Client: The target is acyl-homoserine-lactone synthase from the Enterobacter cloacae complex: MREILISESAWEEMTCLFAPFLDKEIRDSASLHGVPASKTLFLAMNIYCMKNKYHGMYAVASRGMYAIFRHANWKVEVIQRGVSEKGEVIYYIYMPASTSIIEDIISKDKSSHWLREMLEHLRHL

The starting design is a 64-residue minibinder: MPPRNKPQLFIAPGATRSEMVAAYRIMLRAQGRPDEDEDPEEAIRRQKEGFQDFLDEFAAALRQ

Predicted structure:
């Protein structure tokens, strides 16, 4: 059985790398509606890709960040594994983006009604 | 493997500068573009700026 553990360092990586993107207003809005800030960000990443006609994104992720994507049911693909300068495992991944991927991510969330309303509100961006 | 003929956003969470450059080269190889002459740091900066601009619009939309 796979252990799914979200470590403190994985949260620090997410907030540190995405600090300009995960500002207080985004976190407050997500918290107000009982939605993880990470899912709000993942929805934004998908909409951004679709707006710009990208079919997905490539990323370098720590083990913890990779676990967060998998926990959110984002069907990412591992291209290659490596080792960071600190000796930690890192993943070079491809993260597909589409309405189907958005549906996979929000269908497992108990706040899916609000996420769907937010998606509809933002489809004009 | 996903299609590689379309532009894609690159995100390198938690990586050092040299790891980000190495990751960019891995991405180009995976896309069949190993000989691209673009400065990796400039390419990554441009992608981050574009995503940040979108996130500003996204945050403003959430307030409505």
């Amino acid at each position: 059985m796979r252990e799914i553990l979200i470590s403190e360092s994985a949260w620090e990586e997410m907030t540190c790398l995405f600090a300009p993107f995960l500002d207080k207003e985004i976190r407050d809005s997500a918290s107000l509606h009982g939605v993880p800030a990470s899912k709000t960000l993942f929805l934004a990443m998908n909409i951004y890709c679709m707006k710009n006609k990208y079919h997905g994104m490539y990323a370098v992720a720590s083990r913890g960040m990779y676990a967060i994507f998998r926990h959110a049911n984002w069907k990412v693909e591992v291209i290659q594994r490596g080792v960071s300068e600190k000796g930690e495992v890192i993943y070079y991944i491809y993260m597909p983006a589409s309405t189907s991927i958005i549906e996979d991510i929000i269908s497992k969330d108990k706040s899916s009604h609000w996420l769907r309303e937010m998606l509809e509100h933002l489809r004009h961006l | 493997m996903p299609p590689r003929n379309k532009p894609q956003l690159f995100i390198a969470p938690g990586a050092t500068r040299s790891e980000m450059v190495a990751a960019y080269r891995i991405m180009l190889r995976a896309q069949g573009r190993p000989d691209e002459d673009e400065d990796p740091e400039e390419a990554i900066r441009r992608q981050k700026e574009g995503f940040q601009d979108f996130l500003d619009e996204f945050a403003a939309a959430l307030r409505q």

Where does it sit?

Consultant: Its N-terminal loop runs along the target strand carrying Met57, Tyr58 and Val60. Its first helix lies against target Tyr58 and Tyr92, and its second covers a largely hydrophobic helical surface that includes target Phe21, Ala44, Tyr48 and Leu122. All structures and binding effects here are computed estimates that experiments would have to confirm.

Client: The binder's last residue, Gln64, only grazes target His121. What does Gln64Phe do?

Consultant: The variant ranks about the same and is not kept. The ring reaches target Met118 and His121, but contacts at a chain end may be too loosely held to matter.

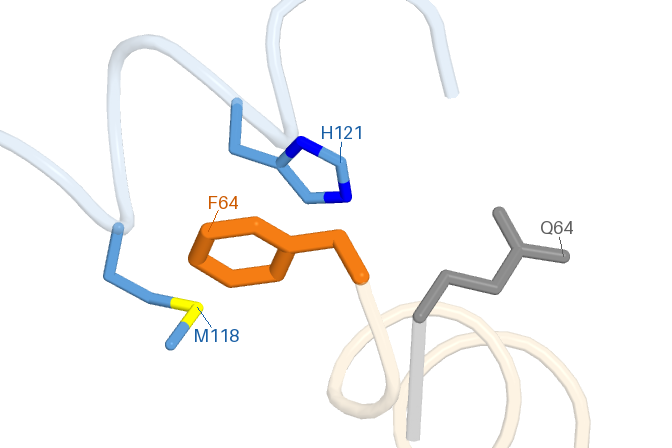
Gln64Phe beside target Met118 and His121, with the old side chain gray, the new one orange and target residues blue. Here and below, any dashes link polar atoms that lie close in one sampled model; some don't hold up in repeat predictions, and the text doesn't count them.

Client: Binder Gln8, in the loop, rests against target Tyr58. What about Gln8Phe?

Consultant: It is predicted to bind far more tightly and becomes the best design so far. Phe8 nestles against target Tyr48, Tyr54 and Met57, while its backbone hydrogen-bonds to that of Gly56 and Tyr58. The ring probably anchors the loop where it can pair with the target's strand.

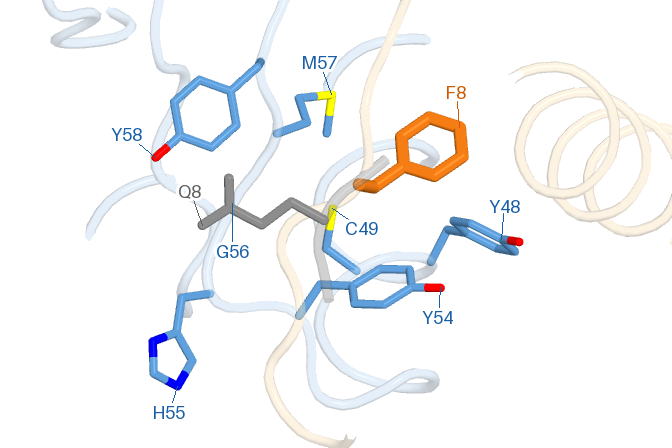
Gln8Phe with target Tyr48, Tyr54, Gly56, Met57 and Tyr58.

Client: In the second helix, Gln52 skims target Pro20 and Phe21, while Phe54 sits among target Ala44, Ile47, Tyr48, Lys51, Leu122 and Leu125. How does Gln52Tyr with Phe54Glu fare?

Consultant: It ranks far lower, and no reliable binding arrangement emerges. Burying a charge in that mostly nonpolar pocket is a plausible cause, though the two substitutions cannot be separated.

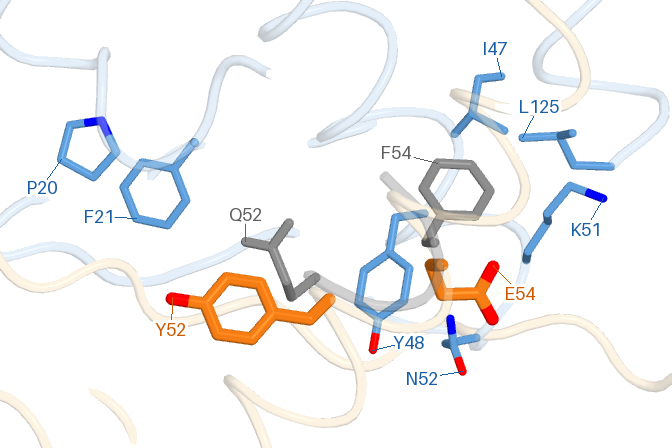
Phe54Glu and Gln52Tyr laid onto the earlier pose, near target Pro20, Phe21, Ile47, Tyr48 and Lys51.

Client: In the loop, Lys6 touches target Tyr54, and Phe10 contacts target Phe21, Met45 and Ala59. And Lys6Arg with Phe10His?

Consultant: The pair comes out far behind in the prediction. Arg6 hardly reaches Tyr54, and His10 makes backbone hydrogen bonds to target Tyr58 and Val60 but loses the hydrophobic contacts. Strand pairing alone may be insufficient.

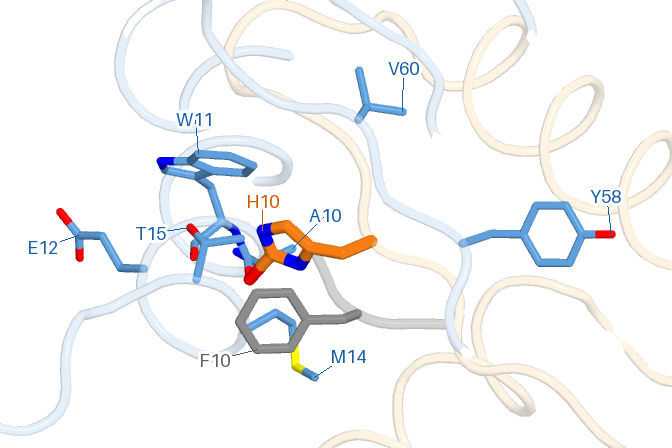
Phe10His with target Trp11, Met14, Tyr58 and Val60.

Client: Phe51, in the second helix, is surrounded by target Phe21, Leu41, Met45 and Tyr48. What happens with Phe51Asn?

Consultant: This is computed to be highly unfavorable, and the binder can no longer be placed with confidence. A small polar amide presumably cannot fill that greasy hollow.

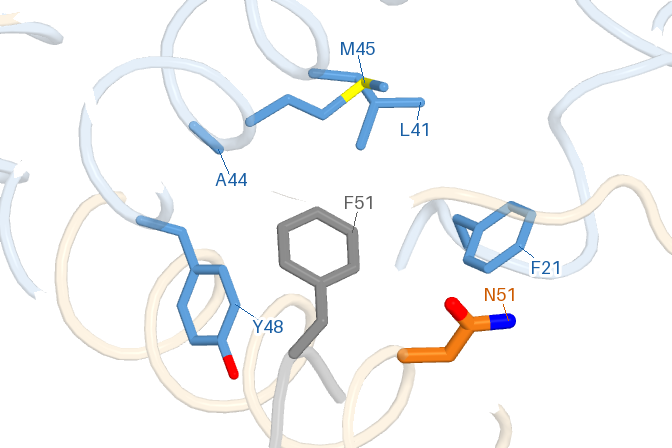
Phe51Asn laid onto the earlier pose, among target Phe21, Leu41, Met45 and Tyr48.

Client: Loop residue Arg4 brushes target Lys53, and Phe10 still meets target Phe21, Met45 and Ala59. What of Arg4Ser with Phe10Leu?

Consultant: The variant ranks lower. Ser4 makes only glancing contacts, and Leu10 just grazes target Val60. Hydrophobicity without the ring's size and shape may fall short, although Ser4 could contribute to the loss.

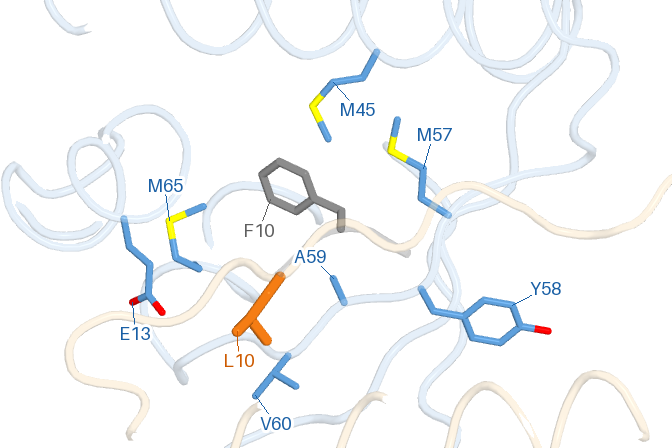
Phe10Leu with target Met45, Met57, Ala59 and Val60.

Client: Phe58, in the second helix, spans target Ile26, Thr40, Met118, His121, Leu122 and Leu125. How about Phe58Gln?

Consultant: It is predicted to impair binding severely. Gln58 retains only the leucines, and binder Phe54 and Glu57 lose contacts too. The ring seems to seat this whole stretch of helix.

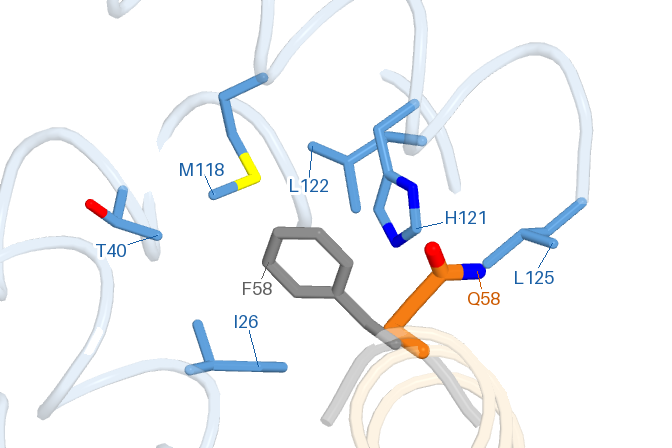
Phe58Gln with target Ile26, Thr40, Met118, His121, Leu122 and Leu125.

Client: What does Phe54Trp do in the binder's pocket-filling position between target Ala44, Tyr48 and Leu125?

Consultant: It comes out behind in the prediction. Tryptophan keeps the same neighbors and adds a hydrogen bond to the backbone of target Ala44, but the bond from binder Phe51's backbone to target Tyr48 disappears. The larger ring may nudge the helix out of place.

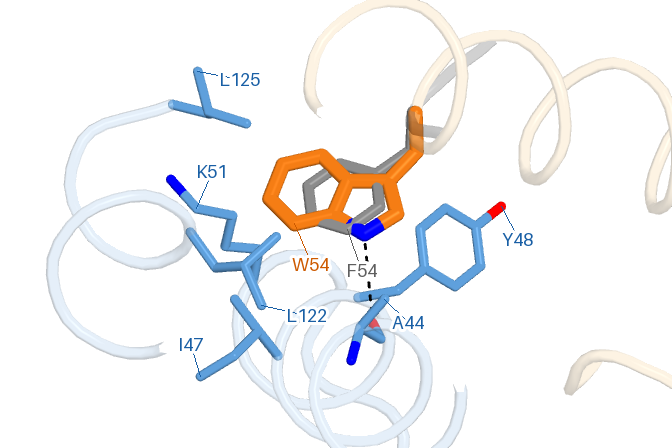
Phe54Trp with target Ala44, Ile47, Tyr48, Lys51, Leu122 and Leu125.

Client: With binder Phe10 by target Met45 and binder Phe58 by target Met118, what follows from Phe10Gly plus Phe58His?

Consultant: The variant ranks far lower and has no dependable docked structure. It probably weakens hydrophobic anchoring in both loop and helix, though each substitution's share is unknown.

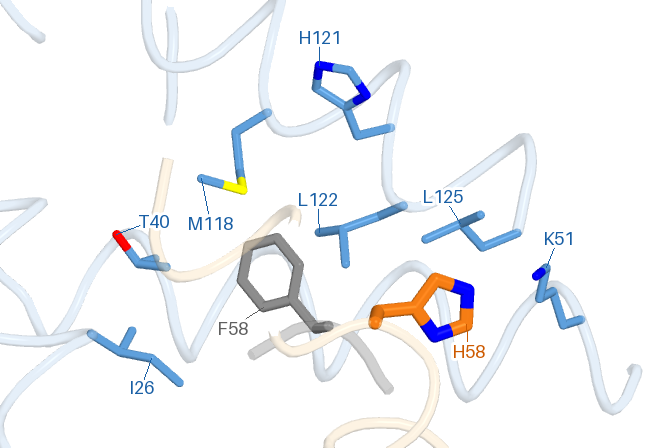
Phe58His with target Ile26, Thr40, Met118, His121 and Leu122.

Client: Loop residue Ala12 touches target Met65 and pairs with the backbone of Val60. Glu19, in the first helix, leans on target Ile90. What about Ala12Ile with Glu19Phe?

Consultant: They are predicted to bind far more weakly, and the binder changes pose. Ile12 now meets target Ile6 and Ser7, while Phe19 meets target Val60, Ser62, Glu88 and Ile90. The added bulk may not fit the earlier arrangement.

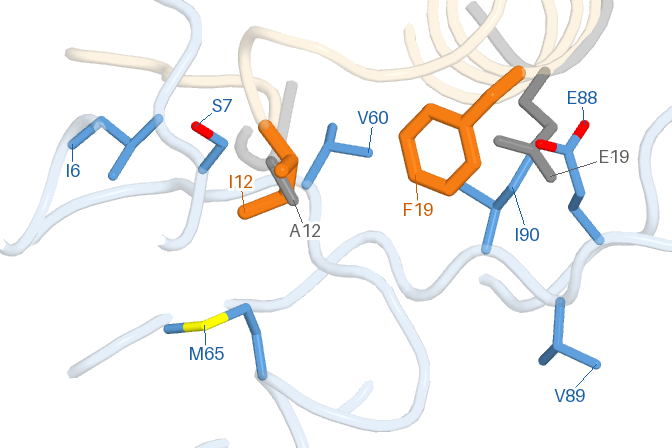
Glu19Phe and Ala12Ile, with the old binder laid onto the new pose, near target Ile6, Ser7, Val60 and Ile90.

Client: Ile11, in the loop, contacts target Val60, and Leu55, in the second helix, contacts target Phe21 and Leu41. How do Ile11Pro and Leu55Met fare together?

Consultant: They rank higher, and both are carried forward. Pro11 and Met55 each touch target Phe21, and Met55 also reaches Ala44. Binder Gln52 gains a hydrogen bond to target Pro20's backbone, although Ala12 loses its bond to Val60. Closer enclosure of Phe21 may explain the gain, but neither substitution can be credited alone.

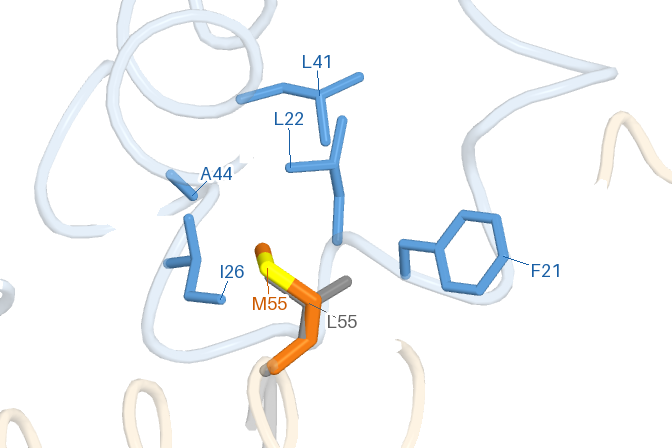
Leu55Met with target Phe21, Leu41 and Ala44.

Client: Binder Phe8 lies against target Tyr48, Tyr54 and Met57, and Pro11 against target Phe21. What about Phe8His with Pro11Ile?

Consultant: Predicted binding is essentially unchanged, so neither is kept. His8 moves to target Tyr58, while Ile11 touches Met57 and pairs with Tyr58's backbone. The binder's N-terminus also reaches target Glu77. The loop seems to shift, trading old contacts for new.

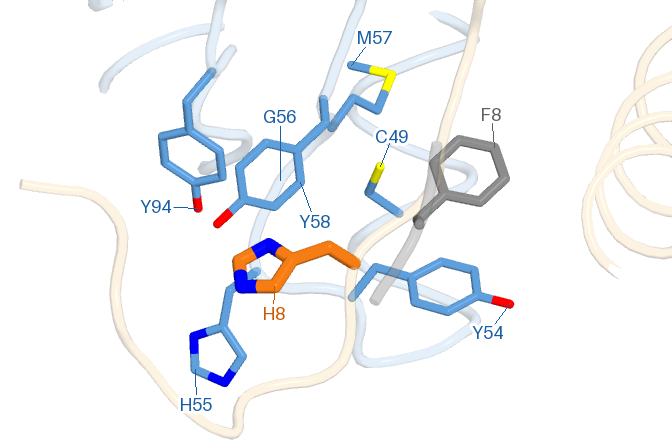
Phe8His with target Tyr54, Gly56, Met57 and Tyr58.

Client: Binder Ala12 now only skims target Val60. What does Ala12Ser do?

Consultant: It is predicted to improve binding and joins the best design so far. Ser12 rests against Val60 and hydrogen-bonds to its backbone, while binder Pro13 gains contact with target Phe18. A small polar side chain probably suits this exposed strand edge.

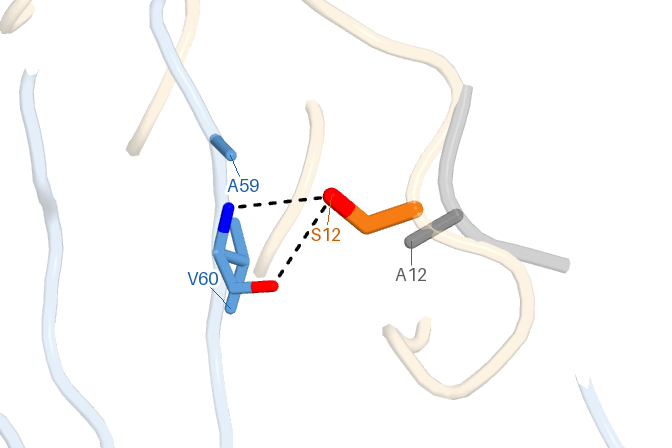
Ala12Ser with target Ala59 and Val60.

Client: Loop residue Asn5 hydrogen-bonds to the backbone of target Lys53. And Asn5Glu?

Consultant: It comes out about level and is set aside. Glu5 gives up that bond and lies against target His55, apparently an even exchange.

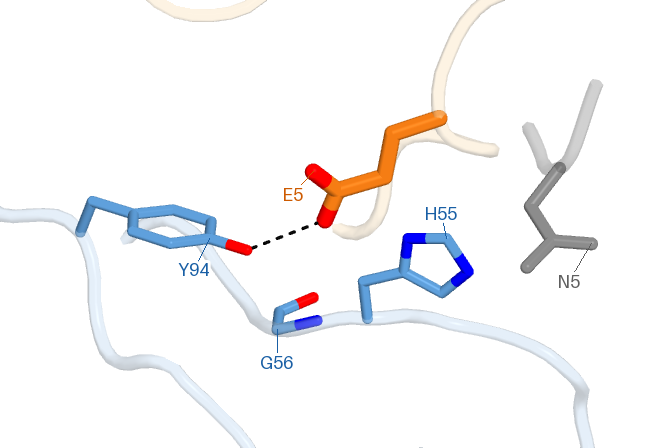
Asn5Glu, with the old binder laid onto the new pose, near target His55, Gly56 and Tyr94.

Client: Gln31, in the first helix, hydrogen-bonds to target Tyr58. What happens with Gln31Tyr?

Consultant: The ranking hardly moves, and Gln31 stays. Tyr31 makes only faint contact with Tyr58, suggesting that the lost bond contributes little.

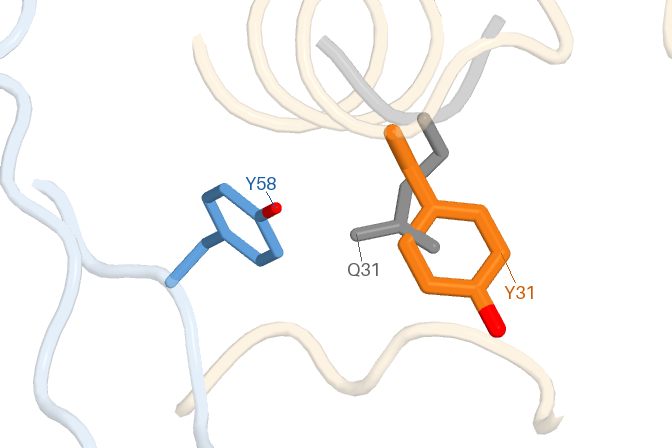
Gln31Tyr beside target Tyr58.

Client: Binder Phe10 now contacts target Phe18, Phe21, Met45 and Met57, while Gln47 brushes target Tyr48 and Tyr54. How about Phe10Ala with Gln47Glu?

Consultant: The combination is computed to be unfavorable. Glu47 gains a hydrogen bond to Tyr54, but Ala10 keeps only Met57 and its backbone bond to target Tyr58. The vacated hydrophobic space is the likelier cause.

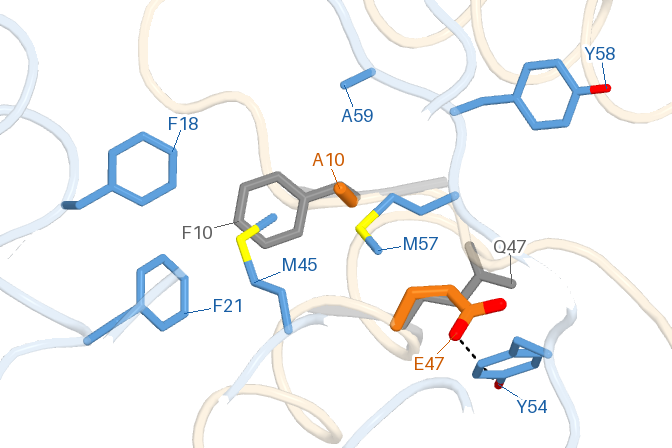
Phe10Ala and Gln47Glu with target Phe18, Phe21, Met45, Tyr54 and Met57.

Client: In the loop, Asn5 bonds to target Lys53 and Pro7 grazes target Tyr54. What about Asn5Glu with Pro7Ser?

Consultant: This variant comes out ahead in the prediction, and both substitutions are kept. Glu5 meets target His55 and Ser7 meets Tyr58. Binder Lys6 pairs with His55's backbone, and binder Met1 and Pro2 reach target Glu77. Since Asn5Glu alone is neutral, Pro7Ser appears responsible, alone or with Glu5. Removing proline may free the loop to extend its strand pairing.

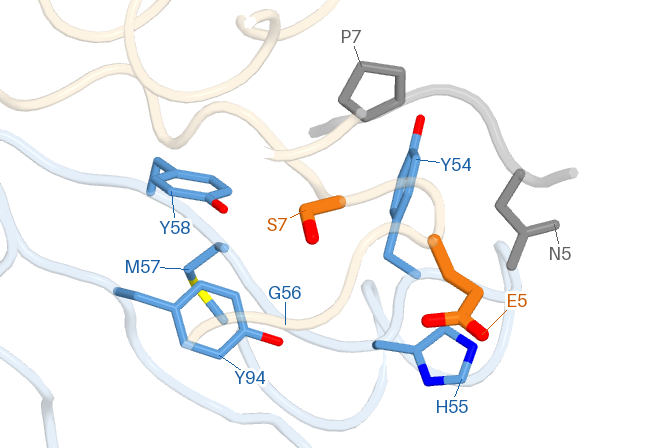
Asn5Glu and Pro7Ser, with the old binder laid onto the new pose, near target Tyr54, His55 and Tyr58.

Client: Binder Phe8 contacts target Tyr48, Cys49, Tyr54 and Met57, and Gly50, in the second helix, just reaches Tyr48. What does Phe8Gln with Gly50Ile give?

Consultant: It is predicted to bind more weakly. Ile50 leans on Tyr48, and Gln8 preserves the backbone bonds but touches only Tyr54. Binder Arg4 gains a salt bridge to target Glu77 as Met1 and Pro2 let go. Losing the ring probably matters, consistent with the earlier Gln8Phe result, though Ile50 is not tested alone.

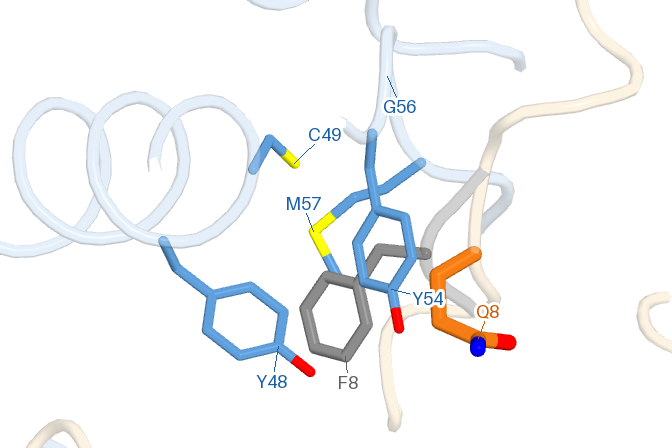
Phe8Gln with target Tyr48, Cys49, Tyr54, Gly56 and Met57.

Client: Which design is best overall?

Consultant: The one carrying Asn5Glu, Pro7Ser, Gln8Phe, Ile11Pro, Ala12Ser and Leu55Met. It ranks far higher than the start, with a confidently predicted interface.

Its sequence is: MPPREKSFLFPSPGATRSEMVAAYRIMLRAQGRPDEDEDPEEAIRRQKEGFQDFMDEFAAALRQ

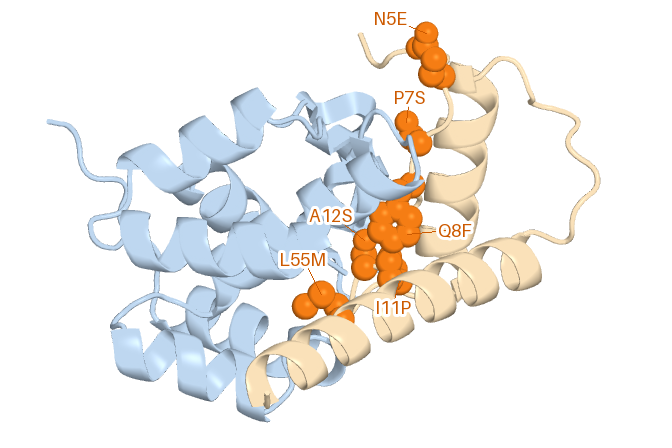
The final complex, with the target pale blue, the binder pale orange and side chains that differ from the start as orange spheres.

Client: So what does this target want from a binder?

Consultant: The predictions favor phenylalanines at binder positions 51, 54 and 58, filling the hydrophobic surface from target Phe21 and Tyr48 across to Met118 and Leu122. They also favor a loop that pairs with the target backbone from His55 to Tyr58, anchored by Phe8 near target Tyr48 and Phe10 near target Met45. Histidine at 8 is tolerated alongside Ile11, whereas every replacement of Phe10 ranks lower, always with a second substitution present.

Around those anchors, the predictions favor a small hydrogen-bonding serine at 12, serine over proline at 7 in the company of Glu5, and Pro11 with Met55 around target Phe21. They argue against polar or smaller residues at 10, 51, 54 and 58, tryptophan at 54, and bulk added at 12 and 19 together. Aromatic rings at peripheral positions 31 and 64 bring no predicted gain.